# Shaping a minibinder for a Glomeraceae BAG domain

A methionine lies at the heart of a helical site on this BAG domain-containing protein from Glomeraceae, with leucines, isoleucines and charged residues around it. Facing it is a 65-residue minibinder. All structures and outcomes here come from computational prediction, so real binding may differ.

Target sequence: MKDDTATLSSLGIGPSSKVLLMGTKPDDKDLVQTTTGSPEEHALIERISQSIEKTRTNLIPQIESLETSASTFLSNQSTNDDIDKTKSKLIDTHHYIIENLMQTLLTLDDVVCPPEFETARKKRREAVQYTQGLIDRVDSVKDQLLHTSPTEVKN

Starting binder: SERRERREEKRMWIRIYMELLAILEEMIASGSGANRERFEKLYEKVRRYLMSIIAKLAADLAEDD

Folding the sequences together gives this model.
């Protein structure tokens, strides 16, 4: 392999490795990827979508189970079941689901969306709104359990 | 920017409050002391507030004010 070490100083491309050329971008803002639809923006959108799909797949069945169990509990309060133990288990399940929803919010907050990535920011906001809907849904169940405690009402 | 610094300060407070929630969970689970019900009520108030703040940050709403 023969190098033209002279590559002629007149070429002025001096100390260039092709890797350094990529790393030595003109240092101006023109290398900032600011356009909607860039590969970087699509990667952020995919991270947001994956977080929500994981949340939906893992938690929706548990939320539905909690809702069903809470409805059954409230319908059968007069049957002399172990009311305190059953209610405590439902509250523990609510706690577990809420902890996971908090982690979803933290994950979404960690997805850094520059202002120019308008689609990614919109998707993140939509994911937060969806997650807040799940939080409200789960908290509504706990509020129903606490407001209809027959022991507190009769005391 | 000032907005970025305010966001980072709020995230630091979020981490501190998350540690507080973990301590409250231990107190509730251990049944320690006569104040368990008070710890449960405090936990719920802090948790709901904390989750609302995290949601506002993640949706960028707190910076639009």
């Amino acid at each position: 392999m023969k190098d033209d070490t002279a590559t002629l100083s007149s070429l002025g491309i001096g100390p260039s490795s092709k890797v350094l050329l990529m790393g030595t971008k003109p240092d101006d803002k023109d290398l900032v990827q600011t356009t909607t639809g860039s590969p970087e923006e699509h990667a952020l959108i995919e991270r947001i979508s994956q977080s929500i799909e994981k949340t939906r797949t893992n938690l929706i069945p548990q939320i539905e189970s909690l809702e069903t169990s809470a409805s059954t509990f409230l319908s059968n309060q007069s049957t002399n079941d172990d009311i305190d133990k059953t209610k405590s288990k439902l509250i523990d399940t609510h706690h577990y689901i809420i902890e996971n929803l908090m982690q979803t919010l933290l994950t979404l907050d960690d997805v850094v969306c520059p202002p120019e990535f308008e689609t990614a920011r919109k998707k993140r906001r939509e994911a937060v709104q969806y997650t807040q809907g799940l939080i409200d849904r789960v908290d509504s169940v706990k509020d129903q359990l606490l407001h209809t405690s027959p022991t507190e009402v009769k005391n | 920017s000032e907005r970025r610094e305010r966001r980072e300060e709020k995230r630091m407070w979020i981490r501190i409050y998350m540690e507080l929630l973990a301590i409250l969970e231990e107190m509730i689970a251990s049944g320690s002391g006569a104040n368990r019900e008070r710890f449960e009520k405090l936990y719920e108030k802090v948790r709901r507030y904390l989750m609302s703040i995290i949601a506002k940050l993640a949706a960028d709403l707190a910076e639009d004010d």

The methionine is the target's M102. Below, residues numbered up to 65 belong to the binder, and higher numbers to the target. Each mutant is compared with the working design, the best one so far. Replacements come in pairs, so their separate effects remain uncertain.

## R11K and Y43I

What happens with R11K in the first helix and Y43I in the second? The pair is predicted to be very damaging. K11 keeps the salt bridge to D109 and adds one to D110, but isoleucine cannot supply the hydrogen bond Y43 makes to H95. The binder shifts, and the starting design stays.

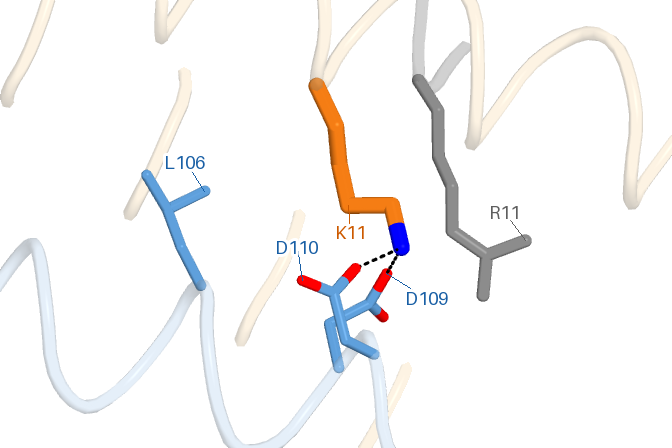
R11K near the target's L106, D109 and D110, with the old side chain gray, the new one orange and target residues blue. The close-ups each come from a single predicted structure, whose polar contacts are dashed; the text counts only contacts that most of the models share.

## E25Y and A29R

How do E25Y and A29R, both in the first helix, fare? The modelled interface improves. Y25 still rests against H95, hydrogen-bonds to D92 and removes a negative charge near E99. R29 forms a salt bridge with D92, which alanine could not reach. Both probably suit this acidic patch, and the mutant becomes the working design.

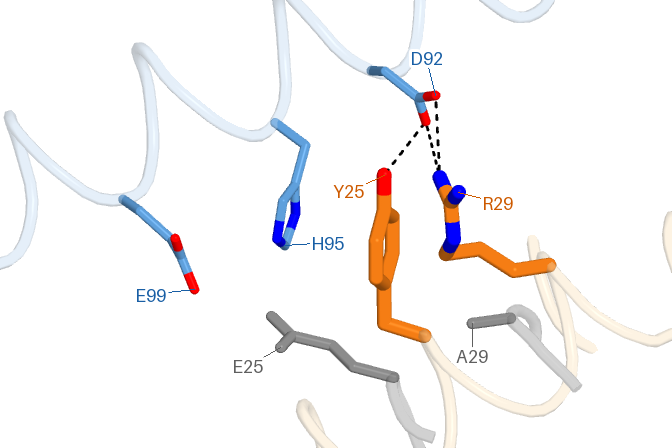
E25Y and A29R with the target's D92, H95 and E99.

## M51K and A58R

What do M51K and A58R do in the second helix? They are predicted to be highly harmful. K51 pairs with D139 but gives up methionine's hydrophobic contacts with I98, L101, M102 and I135. R58 lies along V128, Q129 and Q132, whereas alanine sat by L108 and D109. The binder moves, suggesting these long, charged side chains fit poorly.

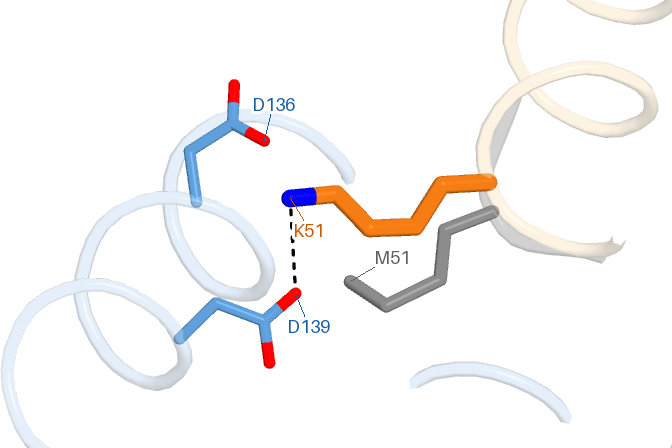
M51K near the target's D136 and D139, with the old binder laid onto the new pose.

## R11N and R48Y

Where do R11N and R48Y lead? The modelled interface deteriorates sharply. N11 only grazes D109, and Y48 has no steady partner. Salt bridges to D109 and D143 vanish, the likely cost of putting neutral residues opposite aspartates.

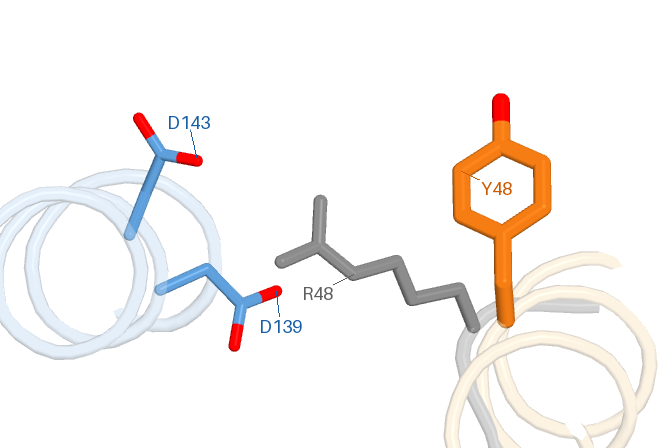
R48Y with the target's D139 and D143.

## Y25R and E63A

What about Y25R with E63A? This mutant is predicted to be harmful. R25 pairs with E99, abandoning tyrosine's contacts with D92 and H95, and Y43 also moves its hydrogen bond from H95 to E99. E63 only brushed R121, so the rearrangement around H95 may matter more.

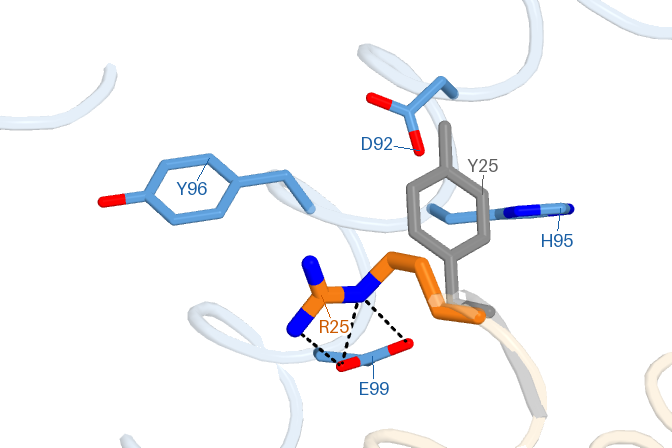
Y25R near the target's D92, H95 and E99, with the old binder laid onto the new pose.

## R48L and D65N

How does the binder take R48L and D65N? The modelled interface deteriorates. Leucine cannot replace the salt bridge to D143 and scarcely reaches D139. Terminal residue 65 has no steady contact in either form, which points toward the lost arginine.

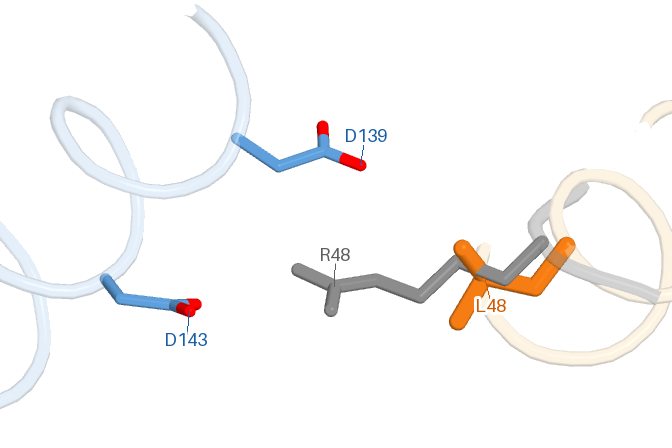
R48L with the target's D139 and D143.

## R48H and L57V

What follows from R48H and L57V? The prediction is that they are severely damaging. Histidine, shorter and mostly neutral, loses the D143 salt bridge and only skims D139. Residue 57 hardly meets D109 either way, though M51 slips off L101. The working design keeps R48.

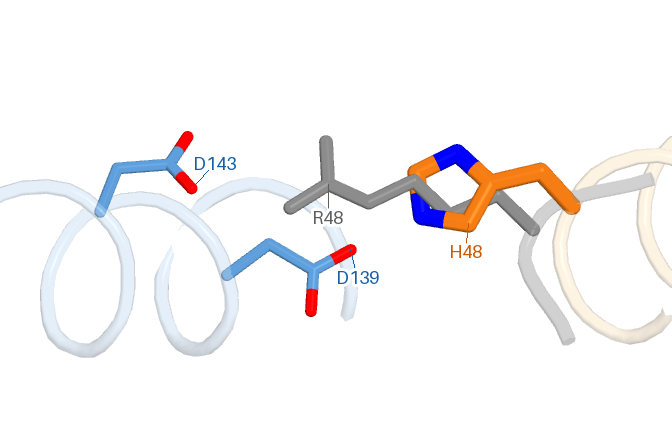
R48H with the target's D139 and D143.

## M18F and E44R

How do M18F and E44R affect the fit? The modelled interface deteriorates greatly. F18 stays on M102 but trades L106 for E99. Reversing the charge at 44 breaks its salt bridge to K142, leaving arginine against L146. The binder shifts, and Y43 loses its hydrogen bond to H95.

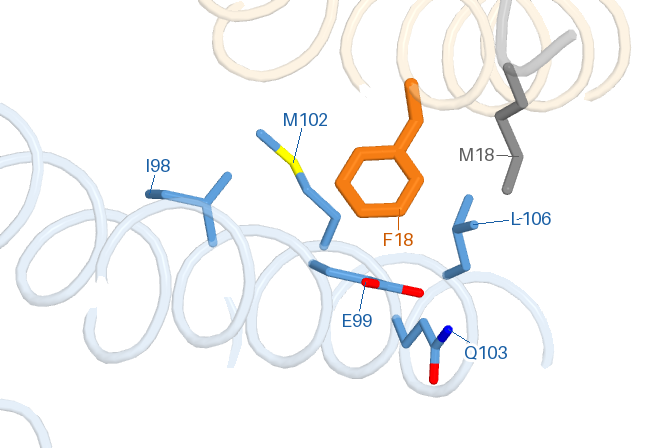
M18F among the target's I98, E99, M102 and L106.

## M18A and I54Q

What comes of M18A and I54Q? They are predicted to be very harmful. A18 keeps L106 but loses M102, while Q54 retains only L105 from isoleucine's contacts with M102, L105 and L106. Neither now covers the central methionine, which may explain the altered pose.

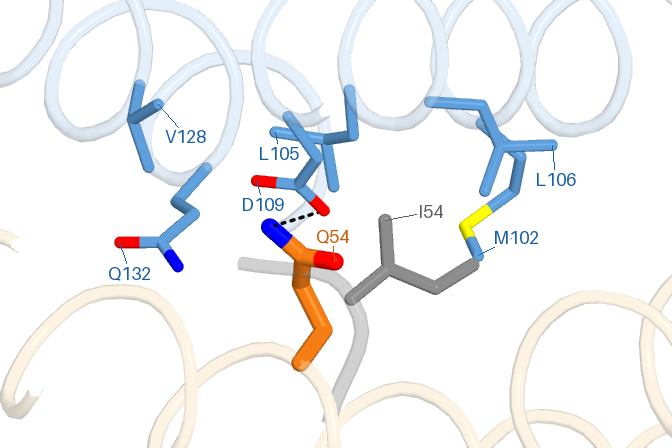
I54Q near the target's M102, L105 and L106.

## R47Y and I54R

What is the effect of R47Y and I54R in the second helix? The pair is predicted to be advantageous. Y47 exchanges a salt bridge to D139 for hydrogen bonds to H94 and D139, its ring lying against I98 and K142. R54 leaves L105 and L106 but keeps M102, meets I135, hydrogen-bonds to Q132 and pairs with D136. Unlike glutamine, arginine apparently spans both the hydrophobic patch and its acidic rim. The binder settles into a new pose, and both replacements carry forward.

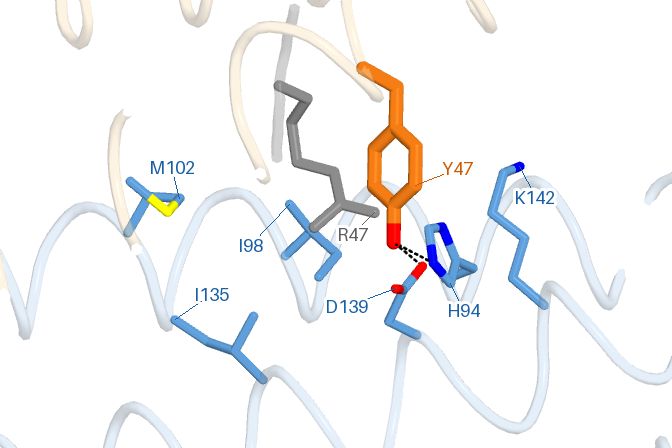
R47Y among the target's H94, I98, D139 and K142.

## Y25R and L61I

How does Y25R fare when paired with L61I? The modelled interface improves. R25 turns tyrosine's hydrogen bond with D92 into a salt bridge, hydrogen-bonds to S88 and lies along I91 and H95. I61 keeps leucine's contacts with D109 and V128 and adds R124. Earlier, R25 reached for E99, so its value seems to depend on the pose or the accompanying replacement. This is the new working design.

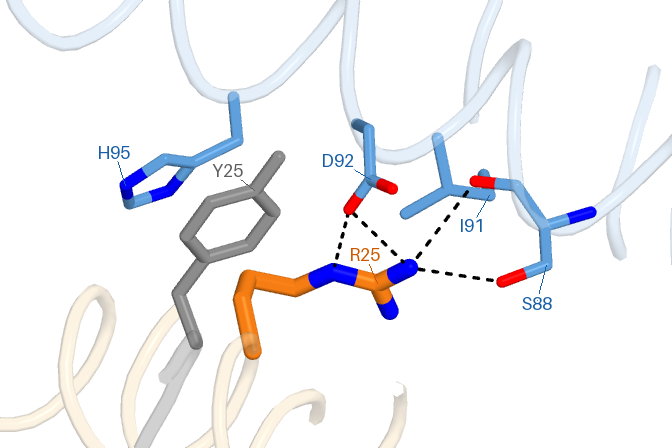
Y25R with the target's S88, I91, D92 and H95.

## R36L and A55P

What do R36L and A55P bring to the second helix? They are predicted to be damaging. L36 loses a faint contact with S88, and residue 55 remains at the fringe of Q132. These contacts explain little, but proline may distort the helix, and R25 loses its hydrogen bonds to S88.

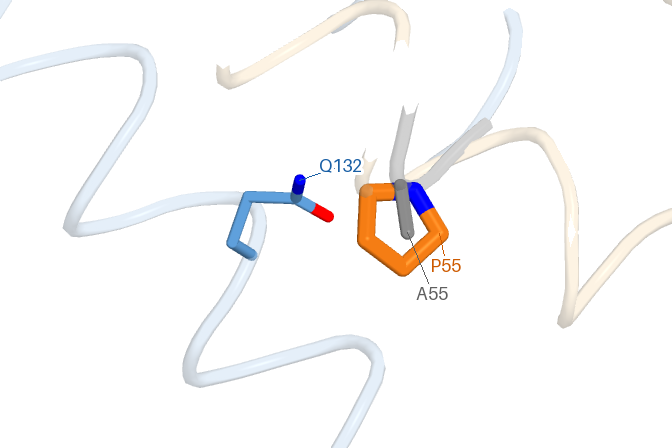
A55P beside the target's Q132.

## Y47Q and A58Y

What happens under Y47Q and A58Y? The modelled interface deteriorates steeply. Q47 keeps only a hydrogen bond to K142 in place of tyrosine's broad network. Y58 extends beyond Q132 to L105, D109 and V128, yet the binder shifts and R7 loses its salt bridge to D109. The added bulk may displace the helix.

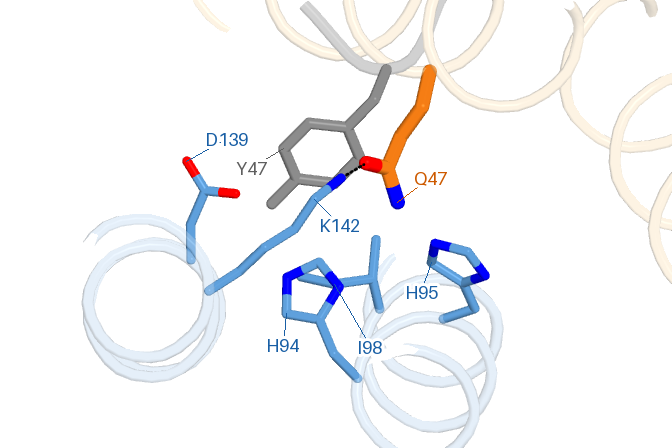
Y47Q with the target's H94, I98, D139 and K142.

## L21P and A58R

How do L21P and A58R turn out? The pair is predicted to be extremely harmful. No reliable bound arrangement emerges, so new contacts cannot be read. Proline may disrupt the first helix, where L21 just brushed H95, and arginine may crowd the spot where A58 met Q132.

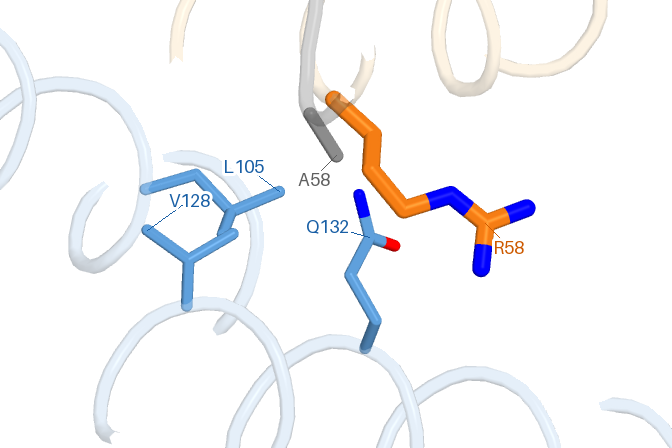
A58R near the target's L105, V128 and Q132.

## R25W and Y47H

What do R25W and Y47H change? The modelled interface deteriorates. W25 covers S88, I91 and H95, but has only a hydrogen bond to D92 and none to S88. The smaller H47 retains D139 and K142 while losing H94 and I98. Both seem to be partial substitutes.

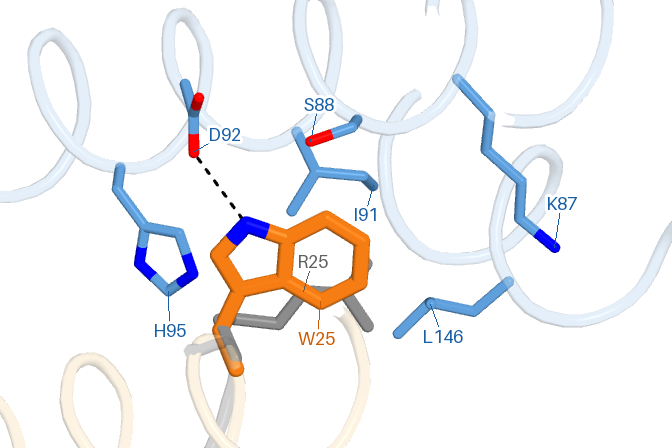
R25W near the target's S88, I91, D92 and H95, with the old binder laid onto the new pose.

## R29K and Y47L

What results from R29K and Y47L? They are predicted to be strongly damaging. Despite keeping the charge, K29 loses the salt bridge to D92, perhaps through shorter reach. L47 cannot make tyrosine's hydrogen bonds and only grazes H95, I98 and K142. R25 also lets go of S88.

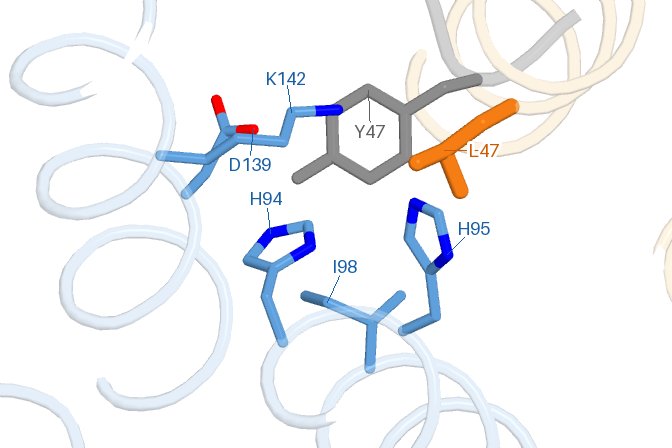
Y47L with the target's H94, I98, D139 and K142.

## What the target wants

The best design carries E25R, A29R, R47Y, I54R and L61I. Its modelled interface is confident and greatly improved over the start.

Final binder: SERRERREEKRMWIRIYMELLAILREMIRSGSGANRERFEKLYEKVYRYLMSIRAKLAADIAEDD

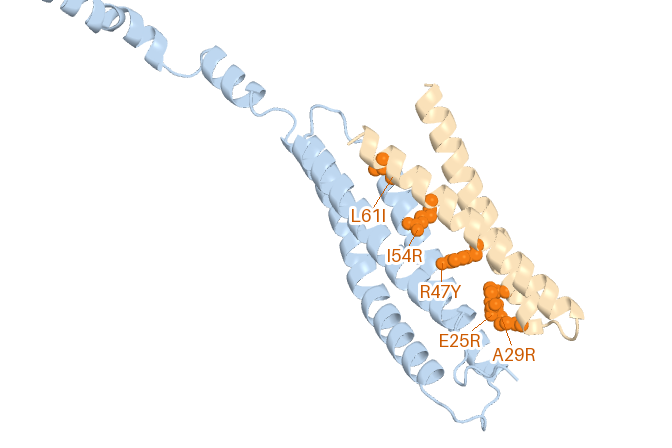
The final complex, with the target pale blue, the binder pale orange and side chains that differ from the start as orange spheres.

The predictions favor a hydrophobic center ringed by matched charges. The binder's I14, M18 and L50 cover the target's M102, with M51 on I135, L57 on L105 and I61 by V128. Arginines face the aspartates: R7 and R11 at D109, R25 and R29 at D92, R48 at D139 and D143, and R54 at D136. E44 complements K142. Tyrosines suit the histidines, with Y43 bonding to H95 and Y47 linking H94 to D139.

Since replacements were paired, the cautions are inferences. The predictions argue against helical prolines, bulk at 58, lysine at 51, uncovering M102, and giving up R48 or the tyrosine at 47. Even exchanging arginine for lysine may not be harmless.